Side-chain chemistry at a nanobody interface with YusV

The site on YusV, a siderophore transport ATP-binding protein from Bacillaceae, posed a problem of mixed chemistry. Its helices presented aromatic and aliphatic side chains beside loops rich in polar groups, so a binder had to cover nonpolar surface without leaving buried amides or charges unpaired. A script chose mutations in a 117-residue nanobody, and each trial was compared with the best design up to that point, called the reference. All structures and changes in binding described here were computed, not measured.

Target sequence: MMELHNVSFSYSKQQPLIDKLSGSIRLGHITSIVGPNGSGKSTMLSLLARQLHVQQGYTTLYKKNIDTYSLKNWAKQLAIVYQQNDVAHEFTIKSLVKYGRFPYQNRFRSWKKEDEQAVEEALAMTGLDTMANKSLLQLSGGERQRVWLALSLAQQTPILLLDEPTTYLDLYHQFELLDLIEGLKREQGKTIVMVLHDLNQALQYSDDLWVMKEGSLVAAGNVQDVLTTSLVEDVFCVRARIDKGSEGTRPLLIPTGKVSREGV

Starting nanobody: QVQLVESGGGLVQAGGSLRLSCAASGIIFRHYDMAWYRQDPGKQRALVARIYFGGATIYDDSVKGRFTISRDNAKNTVHLQMNSLKPEDTAVYYCNAQNVSLGLEYWGQGTQVTVSS

Folding the sequences together gives this model.
Amino acid sequence: MMELHNVSFSYSKQQPLIDKLSGSIRLGHITSIVGPNGSGKSTMLSLLARQLHVQQGYTTLYKKNIDTYSLKNWAKQLAIVYQQNDVAHEFTIKSLVKYGRFPYQNRFRSWKKEDEQAVEEALAMTGLDTMANKSLLQLSGGERQRVWLALSLAQQTPILLLDEPTTYLDLYHQFELLDLIEGLKREQGKTIVMVLHDLNQALQYSDDLWVMKEGSLVAAGNVQDVLTTSLVEDVFCVRARIDKGSEGTRPLLIPTGKVSREGV
Amino acid sequence: QVQLVESGGGLVQAGGSLRLSCAASGIIFRHYDMAWYRQDPGKQRALVARIYFGGATIYDDSVKGRFTISRDNAKNTVHLQMNSLKPEDTAVYYCNAQNVSLGLEYWGQGTQVTVSS
């Protein structure tokens, strides 16, 4: 379990973003975080990654406070792919992906064959192996996102966090990415936590769902139990129905209209 | 190689101001959290202010309202504006860069700030 205990965080006095939030993330599962804009989703991901530090409460991994991990040991447990697209112009794809092996380096450990193998596997998994010597300047936004994913895969961590990984991708590449992520969970037993905006992506690709609103965790659990028409109306202000589909397929959420902020 | 070079320290009268600067090279600057630490003789370095790569800032309680941390990603610099200085602010100030995702941390050589009464 990765667990949050009464966690609070605010950037400024005007907007408390996370207020006394408690929750659990099951290891070896895919948990998706959903909610309206401004509900604190990306802030929550940054707190889980130790990119931001909690102002109240604490977070544990394997029943150990995450703040007690050294920087290098933490980087071996958890990797994160942010939504940013800025890259250093002096890097080739392979040279940037090699940074994923930095947590394993010290003055007594030189670059080993296993580091080279990790980089080559990460490049292959993301479809970047034939382009490894290209400059990052030559890449589209979606291709740059795959490079950051490859870097994180080269870290070979048990936990992977992804902040809006399908934004800026066309539909084909969204499914390609989500299929890769699902394969990481299925084949490697990775724990995945990702922020998604598309509720159908969450329904189709997640084991568990976290629903955030106004800095609070308003629902959590198995995705098919949590994602109901009443929840969608209450949290997203959208009227919807759920099409159960045929046996062996996941349900589909069908939005049908907006709900007024003051209504229902 | 990675270098963090501090400047802007020196001697100032109580109530005065200083602006510390740290120039970074050898890193992908926009991906690092930048911070200023201080060290008193015989003590461990203590956080004064941090600016995360996303722009969020935190401050030690003793400097809130007096000190402002900022960064310029185009010039690869981080600054600490130190106003209303007190003799208690006398210390060596260090620039710090962290990439939490990769487990990397770098330090500058430090710059002396001395506040006379």
């Amino acid at each position: 379990m990765m667990e949050l205990h009464n966690v609070s965080f605010s950037y400024s006095k005007q907007q408390p973003l996370i207020d006394k939030l408690s929750g659990s993330i099951r290891l070896g599962h895919i948990t998706s975080i959903v909610g309206p804009n401004g509900s604190g989703k990306s802030t929550m991901l940054s707190l889980l990654a130790r990119q931001l530090h909690v102002q109240q409460g604490y977070t544990t991994l394997y029943k150990k406070n995450i703040d007690t991990y050294s920087l290098k040991n933490w980087a071996k447990q958890l990797a994160i792919v942010y939504q940013q697209n800025d890259v250093a112009h002096e890097f080739t794809i392979k040279s940037l992906v090699k940074y994923g092996r930095f947590p394993y380096q010290n003055r007594f450990r030189s670059w080993k064959k296993e580091d080279e193998q990790a980089v080559e596997e990460a490049l292959a998994m993301t479809g970047l192996d034939t382009m490894a010597n290209k400059s990052l300047l030559q890449l589209s936004g979606g291709e740059r996102q795959r490079v950051w994913l490859a870097l994180s895969l080269a870290q070979q961590t048990p936990i992977l966090l992804l902040d809006e990984p399908t934004t800026y991708l066309d539909l084909y590449h969204q499914f390609e990415l989500l299929d890769l992520i699902e394969g990481l969970k299925r084949e490697q037993g990775k724990t995945i936590v990702m922020v998604l905006h598309d509720l159908n992506q969450a329904l189709q690709y997640s084991d568990d769902l976290w629903v955030m609103k106004e800095g609070s965790l308003v629902a959590a659990g198995n995705v098919q139990d949590v994602l109901t028409t009443s929840l969608v109306e209450d949290v997203f202000c959208v009227r919807a129905r759920i099409d159960k589909g045929s046996e062996g397929t996941r349900p589909l959420l069908i939005p049908t209209g907006k709900v007024s902020r003051e209504g229902v | 190689q990675v270098q963090l070079v501090e400047s802007g320290g020196g001697l100032v009268q109580a109530g005065g101001s200083l602006r510390l600067s740290c120039a970074a090279s050898g890193i992908i600057f926009r991906h690092y959290d930048m911070a200023w630490y201080r060290q008193d003789p015989g003590k461990q370095r203590a956080l004064v202010a941090r600016i995360y790569f996303g722009g969020a800032t935190i401050y030690d309680d003793s400097v809130k309202g007096r000190f402002t941390i900022s960064r310029d990603n185009a010039k690869n610099t981080v600054h600490l504006q130190m106003n209303s200085l007190k003799p208690e602010d006398t210390a060596v100030y260090y620039c710090n860069a962290q990439n939490v995702s990769l487990g990397l941390e770098y330090w500058g050589q430090g710059t002396q700030v001395t506040v006379s009464s």

Residues were numbered sequentially along each chain, without an antibody numbering scheme. In the starting model, the binder's CDR1 lay against target Q84, D86, F91 and W148, its CDR2 against Y11, Q51, L52 and Y82, and its CDR3 against R50, L71, Y99, F102 and Q155.

In trial 1, the D33G and G103F variant, modelled with the target, seemed a weaker binder and was set aside. Binder D33 had hydrogen-bonded to target Q51, while G103 had grazed target L71, K72 and A75. The variant could not be placed reliably, so a lost hydrogen bond and crowding by the new ring both remained possible causes.

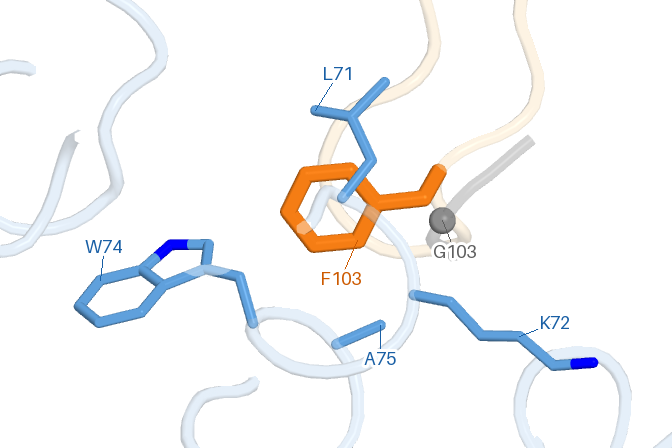
G103F is shown with target L71, K72, W74 and A75, with the old side chain gray, the new one orange and target residues blue, as in all close-ups. Only one of the repeated predictions is pictured each time, with dashes for its possible hydrogen bonds; the text counts only contacts that most of the models share.

Given I28Y and S101D in trial 2, binding was expected to diminish, and the reference stood. Binder I28 had rested against target A88 and F91, and S101 had made a backbone hydrogen bond to target Q155. No dependable arrangement emerged to show whether the larger ring or the added charge was responsible.

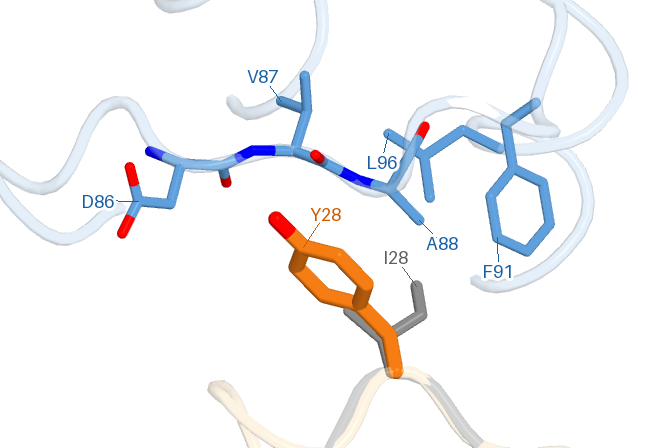
I28Y, laid onto the earlier design's pose, is shown with target D86, V87, A88, F91 and L96.

There was reason to expect that I28M and L102H, in trial 3, weakened binding, and neither was kept. The replaced residues had made nonpolar contacts, I28 with target A88 and F91, and L102 with target Y99. A polar imidazole may have been a poor substitute for leucine, but the variant's position was uncertain and the mutations were not separated.

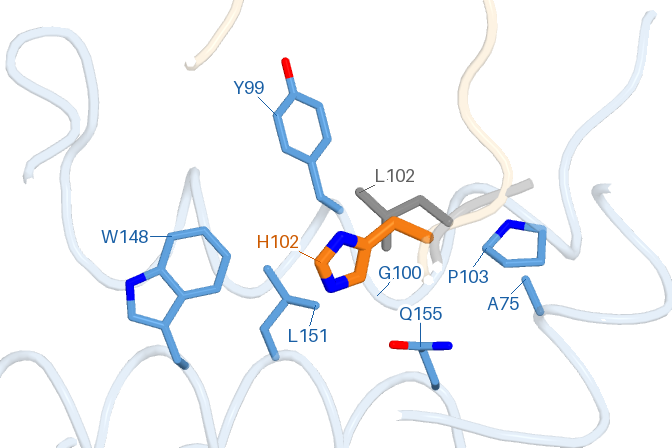
L102H is shown with target residues including Y99, W148, L151 and Q155.

Trial 4 introduced H31L, and the predicted effect was a tighter hold on the target. Histidine had hydrogen-bonded to target Q84 and lain against W148, whereas leucine kept only the tryptophan contact. This suggested that a nonpolar partner for the indole was worth more here than the hydrogen bond. The variant became the reference.

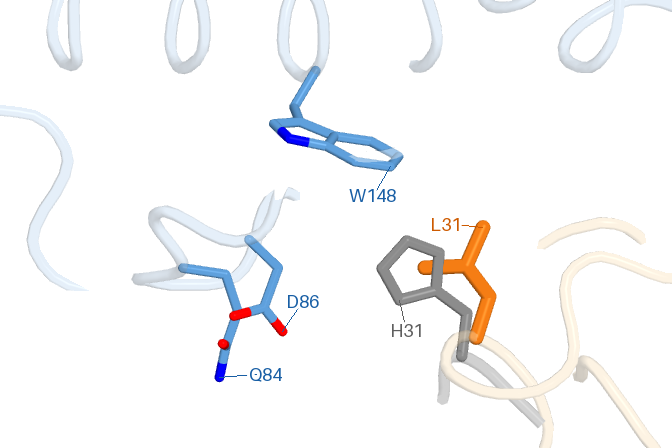
H31L is shown with target Q84, D86 and W148.

The I28V and S101T variant of trial 5 seemed, as modelled, to bind about as well as the reference, which was retained. Binder I28 had by now been touching target F91 and Y99, and the shorter valine reached only F91. T101 preserved the backbone hydrogen bond to target Q155 and added contact with I80. A loss may have offset a gain, or both may have mattered little.

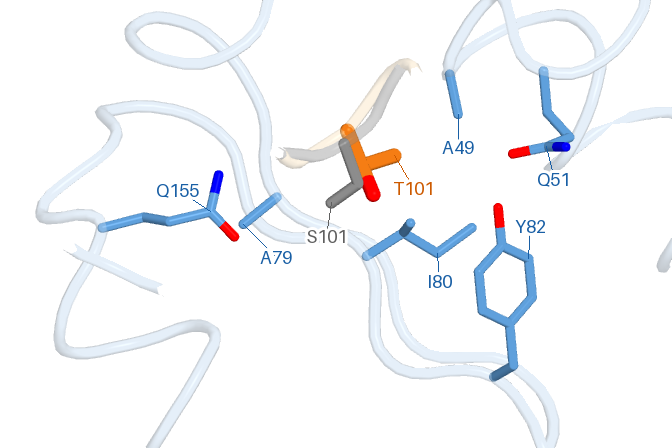
S101T is shown with target residues including I80, Y82 and Q155.

Given F53Y and G54N in trial 6, binding was expected to improve, and both were carried forward. Binder F53 had leaned on target Y82, while tyrosine met Q51 as well, its hydroxyl plausibly suiting these polar loops. Position 54 made no persistent target contact as glycine or asparagine. An indirect effect through the shape of CDR2 remained possible, so the gain belonged to the pair.

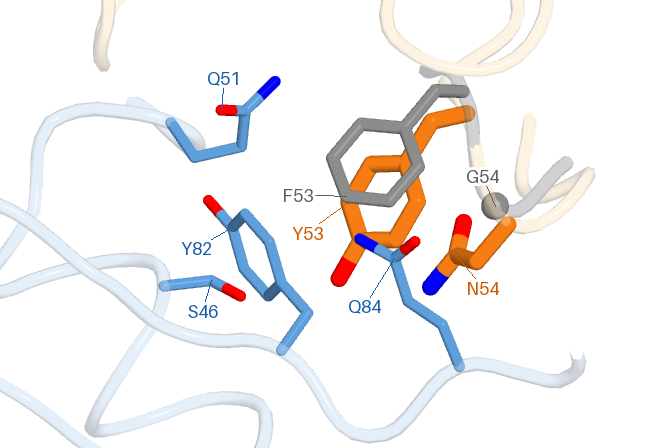
F53Y and G54N are shown with target S46, Q51, Y82 and Q84.

In trial 7, I28V and G103L gave reason to expect much weaker binding, and they were discarded. Binder I28 had contacted target H89, F91 and Y99, and G103 had skimmed target L71, K72 and A75. The variant had no trustworthy placement. Because valine had been tolerated in trial 5, albeit in another background, suspicion fell mainly on the leucine.

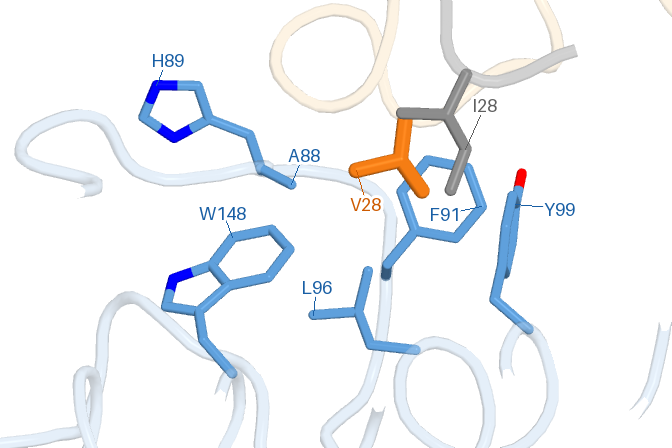
I28V is shown with target residues including H89, F91 and Y99.

Trial 8 tested G103W alone, and the predicted hold was far looser, leaving the reference in place. Glycine had made only glancing contact with target L71, K72 and A75, and with tryptophan the complex could not be modelled with confidence. The sparse contact evidently did not mark a pocket waiting for a large ring.

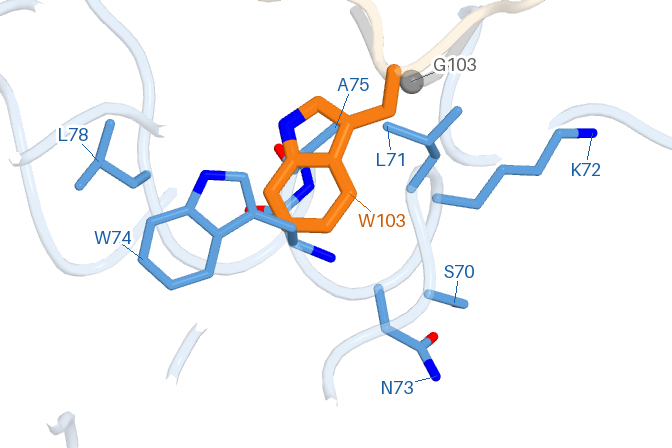
G103W, laid onto the earlier design's pose, is shown with target residues including L71, K72, W74 and A75.

The Q98L variant of trial 9, modelled in the complex, seemed a stronger binder and became the reference. Glutamine and leucine both rested against target L71, so the partner stayed the same while the chemistry changed. Leucine probably matched that aliphatic side chain better and avoided the cost of shielding an amide from water.

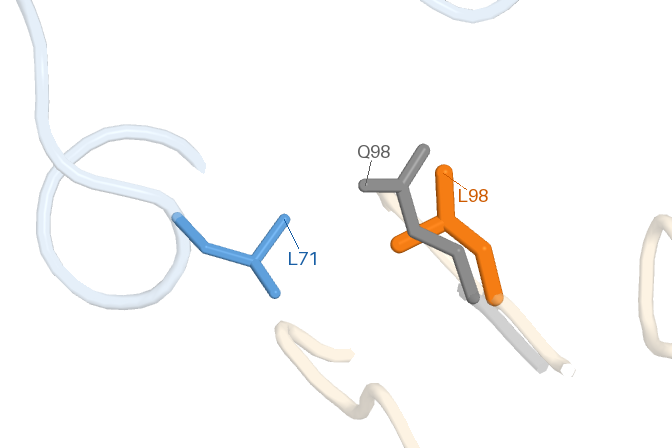
Q98L is shown with target L71.

Given G103K and L104S in trial 10, binding was expected to diminish greatly, and the pair was dropped. Binder K103 lay against target L71, K72 and P103 and hydrogen-bonded to the backbone of Q105, but S104 scarcely reached target F102, which leucine had covered. Elsewhere, binder L31 gained contact with target Y82, while D33 lost its bond to target Q51 and L98 parted from target L71. The new contacts apparently failed to repay these losses, although neither mutation could be blamed alone.

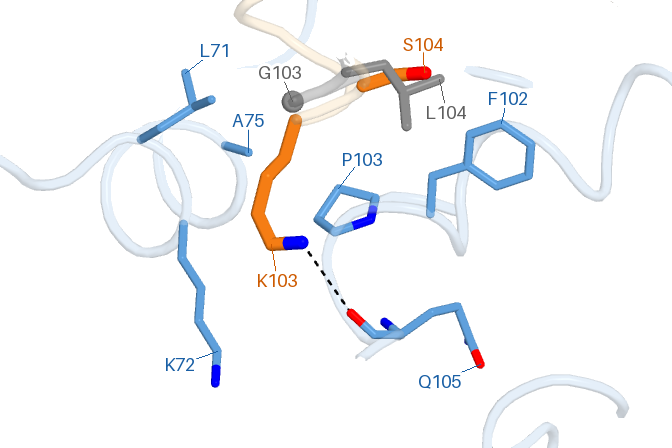
G103K and L104S are shown with target L71, K72, A75, F102, P103 and Q105.

There was reason to expect that G103D, in trial 11, made binding far weaker, and glycine was retained. Aspartate pressed against target L71 and K72 and formed a salt bridge with K72, yet binder L98 again lost target L71. Aromatic, aliphatic, basic and acidic replacements had all accompanied poorer predictions. This pointed to a need for glycine's small size or backbone freedom, which even a complementary charge could not offset.

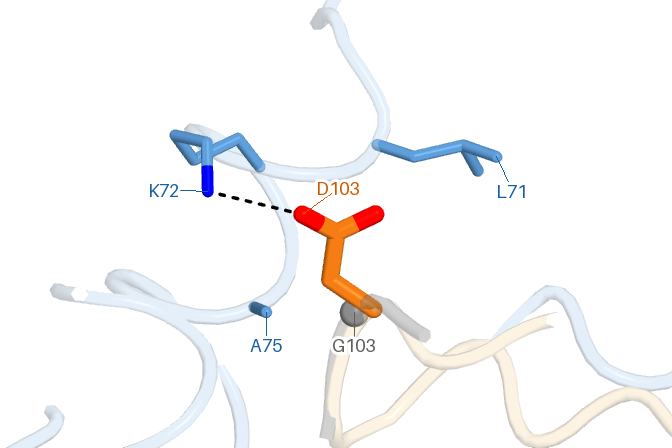
G103D is shown with target L71, K72 and A75.

Trial 12 introduced N99L, and the predicted hold was tighter, so it joined the reference. Neither residue at binder position 99 touched the target consistently. Binder L102 gained contact with target L151, while a salt bridge between binder D61 and target K13 disappeared. Direct contacts did not explain the result, though leucine may have adjusted CDR3 and seated L102 more fully.

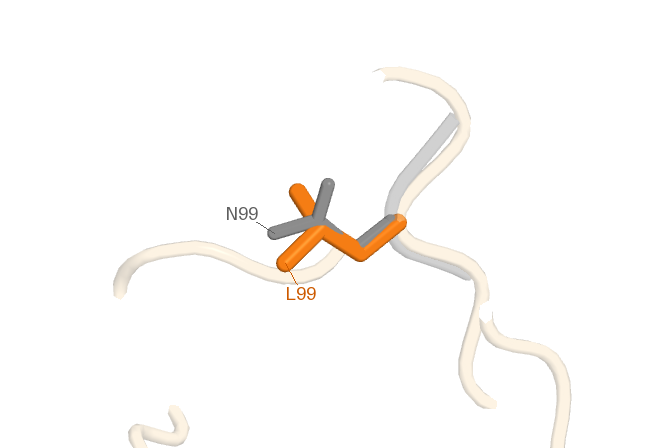
N99L is shown with no target residue near enough to be drawn.

In trial 13, the R30S and Y53R variant seemed a stronger binder in the modelled complex and was adopted. Binder R30 had touched target D86 and V87 and hydrogen-bonded to the V87 backbone, whereas serine stayed against D86 and hydrogen-bonded to it. Binder R53 kept the contact with target Y82, gave up Q51 and gained a hydrogen bond to N85. Both thus supplied donors to the same polar loop, a plausible source of the gain, but their shares were unresolved.

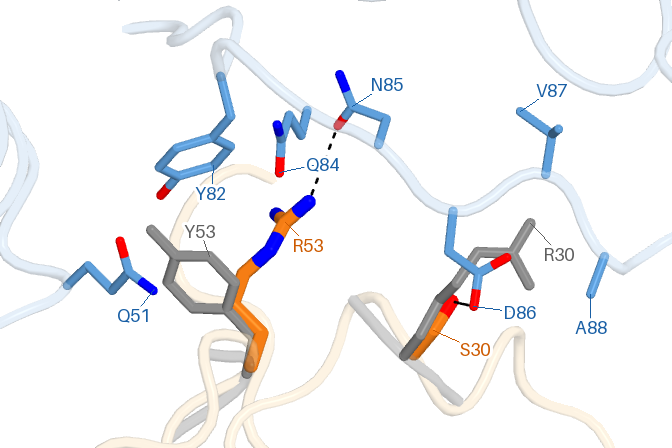
Y53R and R30S are shown with target residues including Q51, Y82, N85, D86 and V87.

Given D33Y in trial 14, binding was expected to diminish sharply, and the reference was unchanged. Tyrosine hydrogen-bonded to target Q51, as aspartate had, and also lay against it, but binder S30 lost its bond to target D86. The ring may have displaced CDR1, or the negative charge may have mattered. The contacts alone hardly accounted for so large an effect.

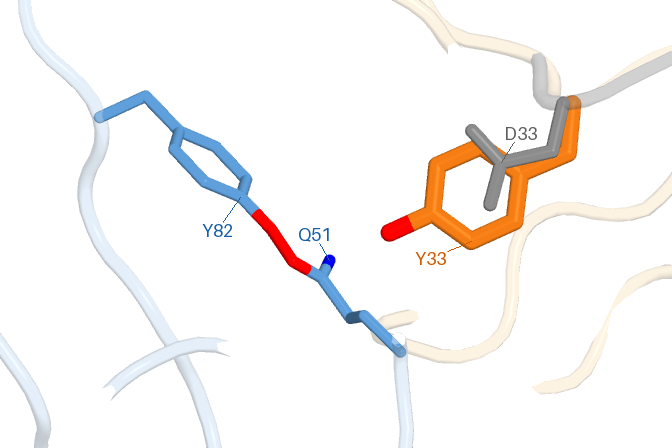
D33Y is shown with target Q51 and Y82.

The best design overall came from trial 13 and differed from the start by R30S, H31L, F53R, G54N, Q98L and N99L. It was predicted to bind far better than the starting nanobody, and its interface was modelled with confidence.

Final nanobody: QVQLVESGGGLVQAGGSLRLSCAASGIIFSLYDMAWYRQDPGKQRALVARIYRNGATIYDDSVKGRFTISRDNAKNTVHLQMNSLKPEDTAVYYCNALLVSLGLEYWGQGTQVTVSS

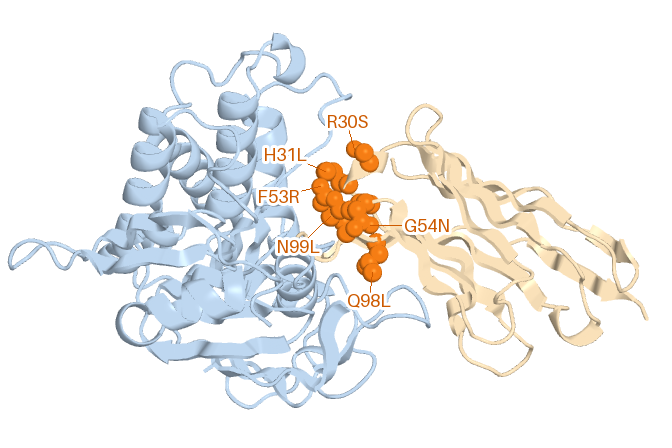
The whole final complex is shown with the target pale blue, the binder pale orange and side chains that differ from the start as orange spheres.

The predictions favored a binder that met the target's helices with aliphatic side chains: I28 on target F91 and Y99, L31 on W148, L98 and V100 on L71, L102 on Y99 and L151, and L104 on F102. Single mutations supported leucine at binder positions 31 and 98, and also at 99, where it seemed to act indirectly. The target's polar groups were served by hydrogen bonds, from binder S30 to D86, D33 to Q51 and R53 to N85, with a backbone bond linking binder S101 to Q155. S30 and R53 were supported only as a pair, and binder Y52, A56 and I58, which covered target Y11, were never varied.

The predictions argued most strongly against replacing binder G103 or placing tyrosine at position 33, and more tentatively against polar substitutes for L102 and L104. They favored nonpolar side chains on nonpolar surface, hydrogen-bond donors along the target loop bearing N85 and D86, and glycine where CDR3 passed target L71, K72 and A75.